# Nanobody mutations at the surface of a bacterial J domain-containing protein

Target, a bacterial J domain-containing protein: MKMNRYQEITAARKLLEIPETATMASIKSSYKRLLTKWHPDKCGEDREKCNEMTRKIVSAYQTILEYCRQYQYSFSEEAVKRHLSPEQWWLEHFGDDPLWGNDMKRK

Starting nanobody: QVQLVESGGGSVQPGESLRLSCQASGRNFILPNLAWYRQAPGKQRELVARINALDIPIYGDSAWGRFTISRDNTRNTVYLQMTSLNVEDTAVYYCNGRATSWDDLDTFYDYWGRGTQVTVSS

Predicted structure:
């Protein structure tokens, strides 16, 4: 049952037009945009093709959500710091450097 | 809201076949994946088969090689063809689907039918 799970997730990601790294917000945004595009009442294709696409889009989204739900998040200091803003990142790594930052964060 | 209604259950002898059907109905829903589960008395509900939007099935261990899941999207119906039935297949069979609505695309709800009894006895 687990043959090539990478291919399953990658197919879902590509169908949703999501890059290899993405936030949940961008994933939801792409999902809603695509469902609006393929809505059976609005799309330029025949109704059955639009229905097929909406089912595929929803199935792909569920695949991505399942991957995300089962993901083991790290709450270590190092992992959390990787999500700092560019300014916060600079302060954490260069704040003690006289050339690039202030001395408030030495050590 | 989605309603799932199973039919096709009954009593059969070991070695016989049955075909279960589940009709989905409702307004403004998208139902990409459909599944059959079963529950025998005193046991936990277990997956029998699932079928995704590409008509690719996944079977539970108890069903592999004997059961076939299929769907007809024009009729919003999912089927379970069961062959080579034995007494261990006696259970209530439930149709399941996880759906979203055009009115609330952020939320998925699981829908379950009331179940249909399958009894295999000599």
């Amino acid at each position: 049952m687990k043959m090539n799970r990478y291919q399953e997730i990658t197919a879902a990601r590509k169908l949703l037009e999501i890059p290899e790294t993405a936030t949940m917000a961008s994933i939801k945004s792409s999902y809603k945009r695509l469902l609006t595009k393929w809505h059976p009442d609005k799309c330029g294709e025949d109704r059955e093709k639009c229905n097929e696409m909406t089912r595929k889009i929803v199935s792909a989204y569920q695949t991505i959500l399942e991957y995300c739900r089962q993901y083991q998040y790290s709450f270590s200091e190092e992992a959390v710091k990787r999500h700092l803003s560019p300014e916060q990142w600079w302060l954490e790594h260069f704040g003690d450097d006289p050339l690039w930052g202030n001395d408030m964060k030495r050590k | 809201q989605v309603q799932l209604v199973e039919s096709g259950g009954g009593s059969v002898q070991p070695g016989e076949s049955l075909r279960l059907s589940c009709q989905a109905s409702g307004r403004n829903f998208i139902l990409p994946n459909l599944a059959w589960y079963r529950q025998a008395p005193g046991k936990q509900r277990e997956l029998v088969a699932r079928i995704n939007a590409l008509d690719i099935p996944i079977y539970g261990d108890s069903a592999w090689g004997r059961f076939t899941i299929s769907r007809d999207n024009t009729r919003n119906t999912v089927y379970l063809q069961m062959t080579s039935l034995n007494v261990e297949d006696t259970a209530v069979y439930y149709c399941n689907g996880r759906a979203t609505s055009w009115d609330d695309l952020d939320t998925f709800y699981d829908y379950w039918g009331r179940g249909t009894q399958v009894t295999v006895s000599s």

The starting nanobody lies along a target helix bearing Arg55, Lys56, Val58, Ser59 and Gln62. Its CDR3 also reaches target Lys32 and Leu35 and the loop residues His39 and Pro40. Numbering is sequential along each chain, with no antibody scheme applied.

All structures here are predicted, and every binding outcome is computed from them rather than measured. Each round mutates the nanobody and compares it with the parent, the best design so far.

## CDR1 and CDR2 along the helix

Round 1 tests Pro32→Ile + Tyr59→Ala. Pro32 rests on target Val58 and Ser59, while Tyr59 has no stable contact. Predicted binding is essentially unchanged, and the parent stays. Ile32 keeps the same partners. Elsewhere, a new salt bridge from Arg98 to target Glu66 may be offset by losses that include Asn33's hydrogen bond to target Ser59.

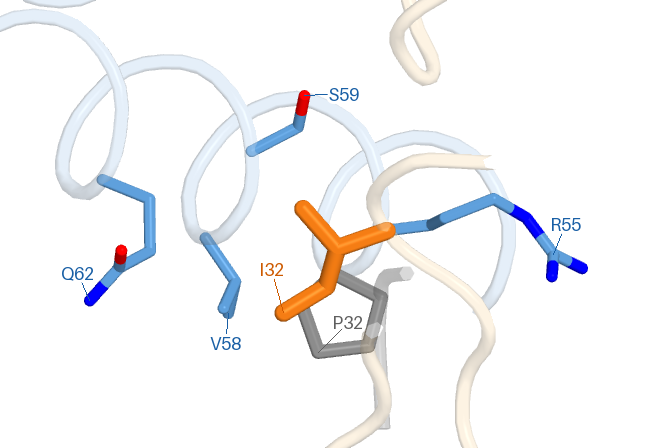
Pro32→Ile beside target Arg55, Val58, Ser59 and Gln62, with the old side chain gray, the new one orange and target residues blue. Only one of the repeated predictions is pictured each time, with dashes for its possible hydrogen bonds; the description keeps to bonds found in a majority of the models.

Round 2 combines Ala53→Gly + Tyr59→Ala, removing a methyl group that touches target Arg55 and Lys56. The predicted effect is neutral, so neither mutation is kept. Gly53 exchanges that packing for a backbone hydrogen bond to target Ser59, perhaps an even trade.

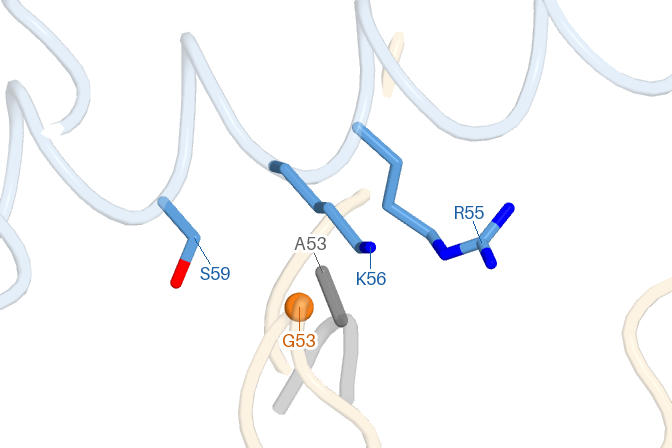
Ala53→Gly with target Arg55, Lys56 and Ser59.

## The CDR3 tip and CDR1

Round 3 introduces Asn33→Ala + Thr100→Val + Trp102→Arg. Asn33 hydrogen-bonds to target Ser59 and Gln62, Thr100 touches target Val58, and Trp102 lies against target Leu35, His39, Pro40 and Thr54. The variant is predicted to bind worse and cannot be placed reliably. Losing the polar bonds or putting a charge in a largely nonpolar patch could each be responsible.

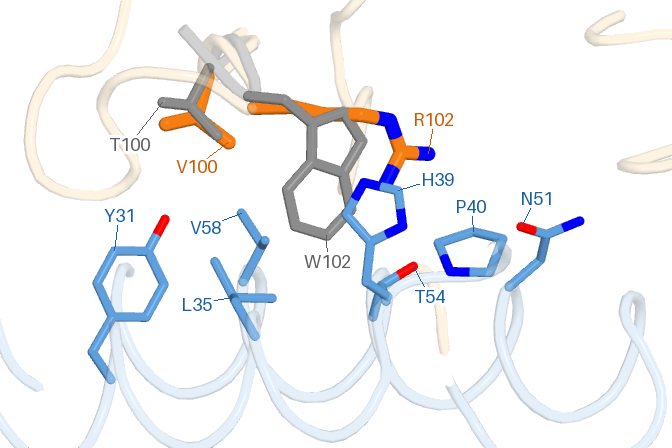
Trp102→Arg and Thr100→Val, overlaid on the parent's pose near target Leu35, His39, Pro40, Thr54 and Val58.

In round 4, Pro32→Arg + Tyr59→Asp + Trp102→Tyr alters the proline beside target Val58, the non-contacting tyrosine and the tryptophan on target Leu35. The predicted effect is strongly negative, with no dependable binding geometry. Arg32 may be repelled by target Arg55, and tyrosine may cover too little of the tryptophan's patch.

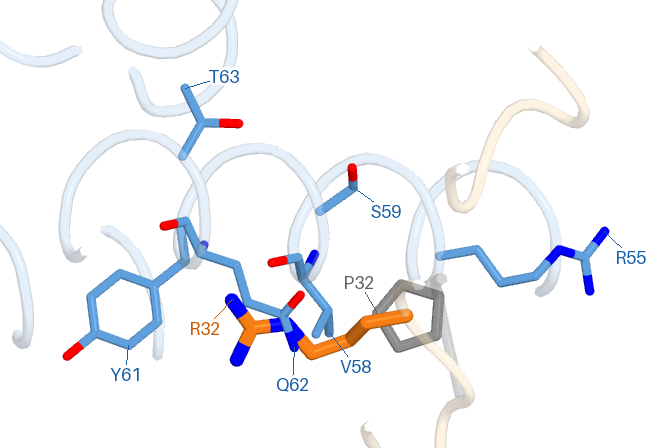
Pro32→Arg, overlaid on the parent's pose near target Arg55, Val58, Ser59 and Gln62.

## The Lys56 and Gln62 flanks

Round 5 makes Leu54→Tyr + Thr100→Ile, at positions touching target Lys56 and Val58, respectively. This design ranks better and becomes the parent. Both residues keep their partners, and Pro32 and Leu105 add packing against target Arg55 and Lys32, although Asn33 loses its bond to target Ser59. A ring may suit the lysine's hydrocarbon stem, and isoleucine the valine, but their contributions cannot be separated.

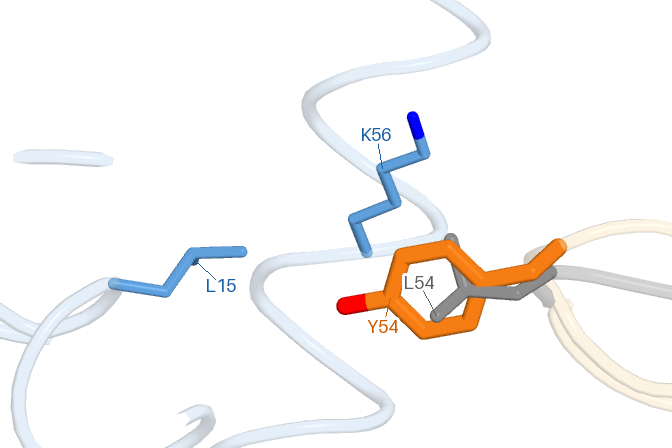
Leu54→Tyr with target Leu15 and Lys56.

Round 6 pairs Arg98→His + Phe108→Tyr. Arg98 grazes target Gln62, while Phe108 sits against target Val58, Tyr61 and Gln62. The pair is predicted to diminish binding sharply and leaves the pose uncertain. The added hydroxyl may fit poorly on this mostly nonpolar surface, though histidine could also contribute.

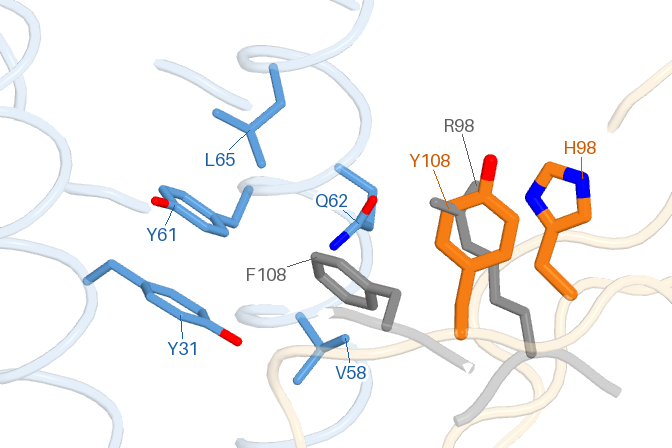
Phe108→Tyr and Arg98→His near target Val58, Tyr61, Gln62 and Leu65.

Round 7 applies Leu31→Met + Pro32→Gln + Asn33→Leu + Tyr54→Phe. Leu31 and Asn33 brush target Arg55 and Gln62, respectively. Pro32 contacts target Arg55 and Val58, and Tyr54 meets target Lys56. The variant ranks much worse, and its placement is unresolved. Removing the asparagine amide and tyrosine hydroxyl may cost hydrogen-bonding options, but no single cause can be assigned.

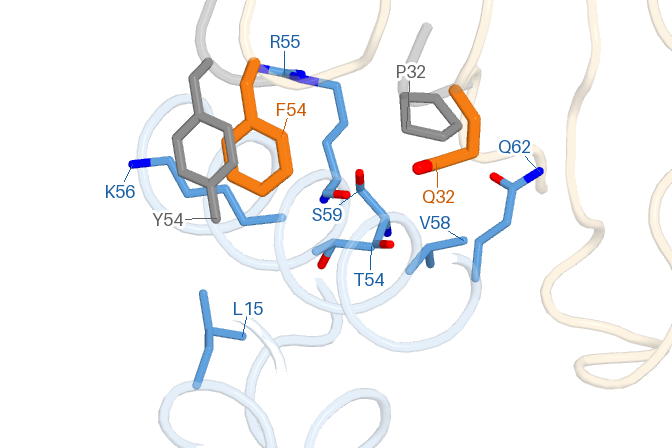
Pro32→Gln and Tyr54→Phe near target Leu15, Arg55, Lys56, Val58 and Ser59.

Round 8 tries Ile30→Leu + Tyr54→Asp. Ile30 nestles among target Leu35, Thr54, Arg55 and Val58, and Tyr54 leans on target Lys56. The design is predicted to bind far worse, without a trustworthy pose. Aspartate offers the lysine an opposite charge but gives up the ring's surface, and leucine's different branching may also fit less well.

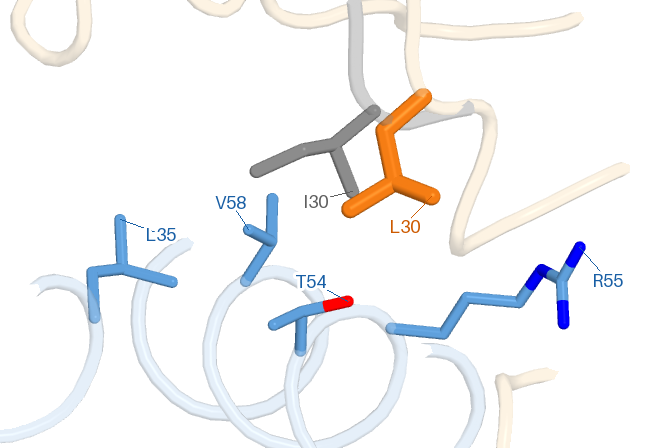
Ile30→Leu with target Leu35, Thr54, Arg55 and Val58.

Round 9 brings together Tyr54→Lys + Arg98→Lys + Leu105→Val + Phe108→Ser. Tyr54 adjoins target Lys56, while Arg98 and Phe108 flank target Gln62. Leu105 touches target Lys32 and Leu35, its backbone bonding to target Tyr31. The predicted effect is negative, and no clear arrangement emerges. The smaller residues at 105 and 108 probably shed packing, and Lys54 would face a like charge.

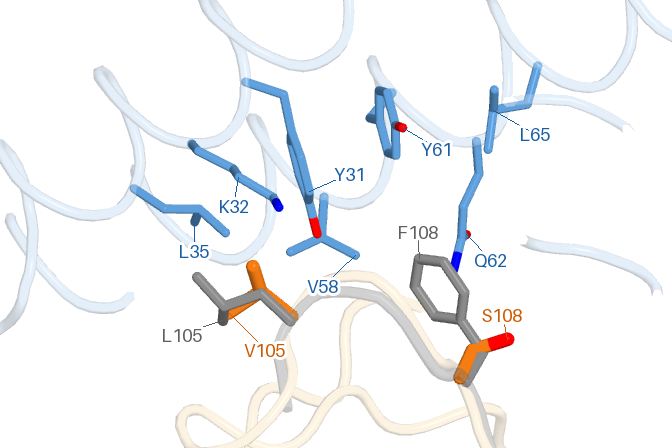
Leu105→Val and Phe108→Ser near target Lys32, Leu35, Val58, Tyr61 and Gln62.

## The Leu35 patch and its surroundings

In round 10, Pro32→Met + Trp102→Phe replaces the proline on target Arg55 and Val58 and the indole spanning target Leu35, His39, Pro40 and Thr54. This is predicted to diminish binding greatly, and the docking is unreliable. A smaller ring may not substitute for tryptophan, although the longer residue at 32 is another candidate cause.

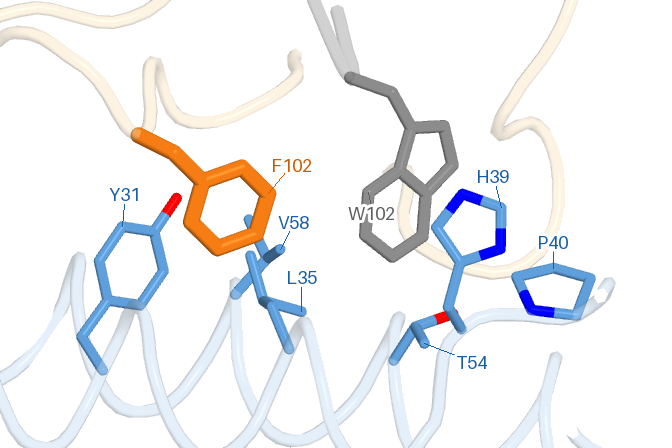
Trp102→Phe, overlaid on the parent's pose near target Leu35, His39, Pro40 and Thr54.

Round 11 examines Tyr54→Arg + Leu105→Phe, changing the residue on target Lys56 and the one on target Lys32 and Leu35. The variant ranks worse, with too uncertain a pose to assign contacts. Arginine beside the target lysine is a plausible liability, and the phenylalanine's own effect is not isolated.

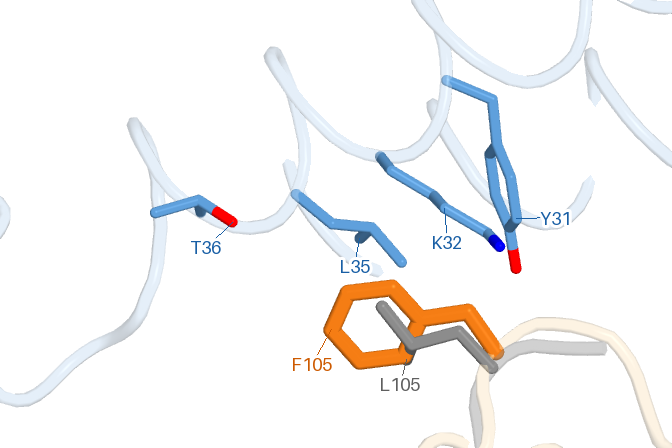
Leu105→Phe with target Tyr31, Lys32, Leu35 and Thr36.

Round 12 tests Trp102→Ser + Leu105→Arg + Phe108→Tyr. The original residues cover a stretch from target Pro40 across Leu35 to Val58 and Tyr61. The design is predicted to bind much worse and finds no convincing placement. All the replacements are more polar, probably weakening CDR3's hydrophobic face.

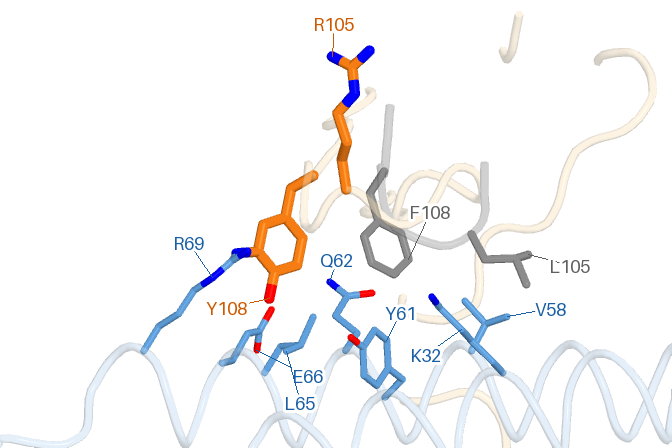
Phe108→Tyr and Leu105→Arg near target Lys32, Val58, Tyr61, Gln62 and Leu65.

Round 13 combines Pro57→Ala + Tyr59→Phe + Arg98→Lys + Leu105→Phe. Pro57 and Tyr59 make no lasting contact, Arg98 skims target Gln62, and Leu105 rests on target Lys32 and Leu35. The set is predicted to boost binding greatly and becomes the parent.

The pose shifts. Phe105 keeps the backbone bond to target Tyr31 and contacts target Tyr31, Leu35, His39, Thr54 and Val58, while Ile30 withdraws from much of that patch. Lys98 settles on target Gln62, Pro32 and Asn33 hydrogen-bond to target Ser59, and Ala57 and Phe59 graze the target's N-terminus. Fuller packing and the new bonds may together explain the gain. Lys98 and Phe105 each appeared earlier in poorer variants, both of which also put a positive charge at 54.

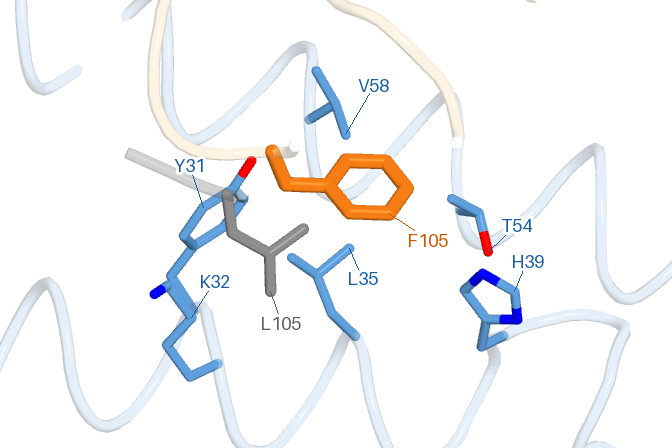
Leu105→Phe with target Tyr31, Lys32, Leu35, His39, Thr54 and Val58.

## CDR2 and the Ser59 region

Round 14 applies Tyr54→Leu + Ala57→Pro + Lys98→Arg, restoring starting residues. Tyr54 now contacts target Leu15, Lys56, Ser59 and Ala60. Ala57 brushes target Met3, and Lys98 lies on target Gln62. The variant ranks far worse. Leu54 gains target Ala11 but leaves Ser59 and Ala60, and CDR1's backbone-involving bonds with target Ser59 disappear. Arg98 forms a salt bridge with target Glu66 but also approaches target Arg69. Poorer fit around the serine may outweigh that bridge.

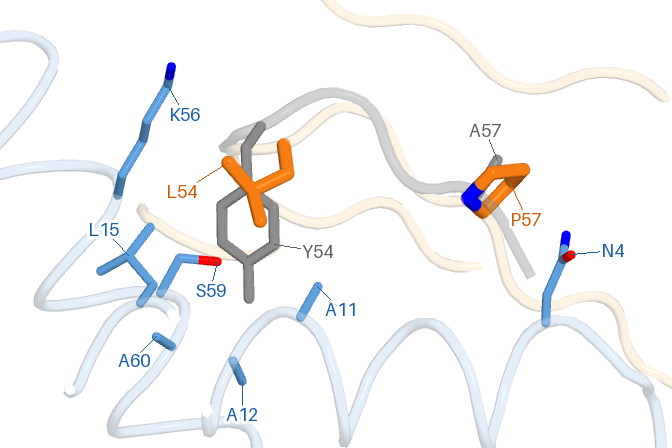
Tyr54→Leu and Ala57→Pro near target Asn4, Ala11, Leu15, Lys56, Ser59 and Ala60.

Round 15 makes Ala53→Thr + Phe108→Tyr. Ala53 bonds through its backbone to target Ser59, and Phe108 covers target Val58, Tyr61, Gln62 and Leu65. The predicted effect is strongly negative. Thr53 adds hydrogen bonds to target Arg55 and Ser59, but Asn33 loses its hold on that serine, and Tyr108 only skims target Gln62 and Arg69. Threonine may displace Asn33, while the hydroxyl may keep the ring at 108 from seating.

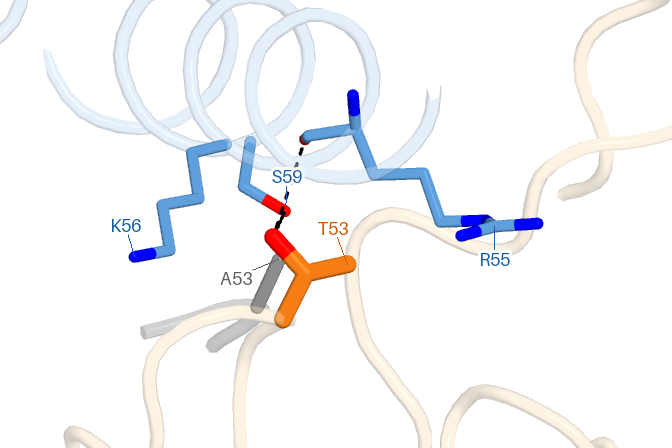
Ala53→Thr with target Arg55, Lys56 and Ser59.

Round 16 introduces Pro32→Ala + Asn52→Thr + Ala57→Ser. Pro32 contacts target Val58 and Ser59, while Asn52 and Ala57 lightly touch target Ser59 and Met3, respectively. This design is predicted to bind better, and the mutations are kept. Ala32 sits on target Val58 and Gln62, Thr52 meets target Glu8, and Ser57 grazes target Asn4. Ile30 regains target Thr54 and Val58, and Asn33 trades some contact with target Ser59 for a backbone bond to target Gln62. The small alanine may let CDR1 reseat, though no mutation is tested alone.

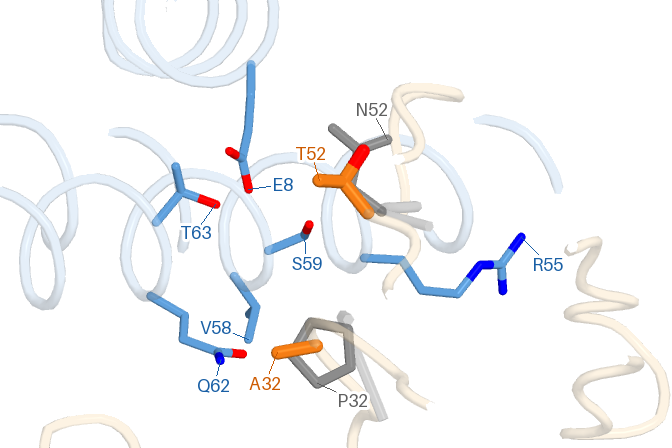
Pro32→Ala and Asn52→Thr near target Glu8, Val58, Ser59 and Gln62.

## The interface as a whole

The round 16 design is the overall best. It has a confidently modelled interface and is predicted to bind far better than the start, carrying Pro32→Ala + Asn52→Thr + Leu54→Tyr + Pro57→Ser + Tyr59→Phe + Arg98→Lys + Thr100→Ile + Leu105→Phe.

Final nanobody: QVQLVESGGGSVQPGESLRLSCQASGRNFILANLAWYRQAPGKQRELVARITAYDISIFGDSAWGRFTISRDNTRNTVYLQMTSLNVEDTAVYYCNGKAISWDDFDTFYDYWGRGTQVTVSS

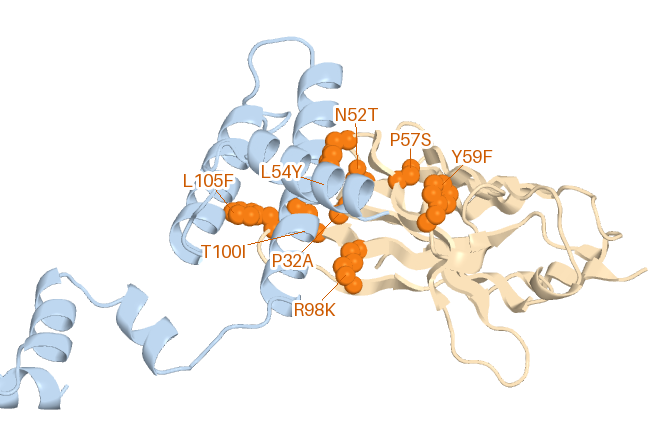
The final complex, with the target pale blue, the nanobody pale orange and side chains that differ from the start shown as orange spheres.

The predictions favor a hydrophobic, aromatic CDR3: Trp102 against target Leu35, His39 and Pro40, Phe105 beside target Lys32 and Leu35, Ile100 on target Val58, and Phe108 across target Val58, Tyr61 and Leu65. Lys98 borders this face at target Gln62. In CDR1, they favor Ile30 and a compact residue at 32 over target Val58, with Asn33 hydrogen-bonding to target Ser59, Gln62 and Thr63.

In CDR2, the preferred arrangement is a small residue at 53 and tyrosine at 54, whose ring ends up among target Ala11, Ala12, Leu15 and Ala60 with hydrogen bonds to target Thr63 and the Glu8 backbone. Nanobody Thr52, Ile56 and Ile58 surround that glutamate, and Arg50 forms a salt bridge with it.

Because mutations always came in groups, the cautions are inferences. The predictions disfavor replacing Trp102 or Tyr54, adding polarity at 108, removing the Asn33 amide, and gaining a salt bridge or hydrogen bond at the expense of nonpolar packing.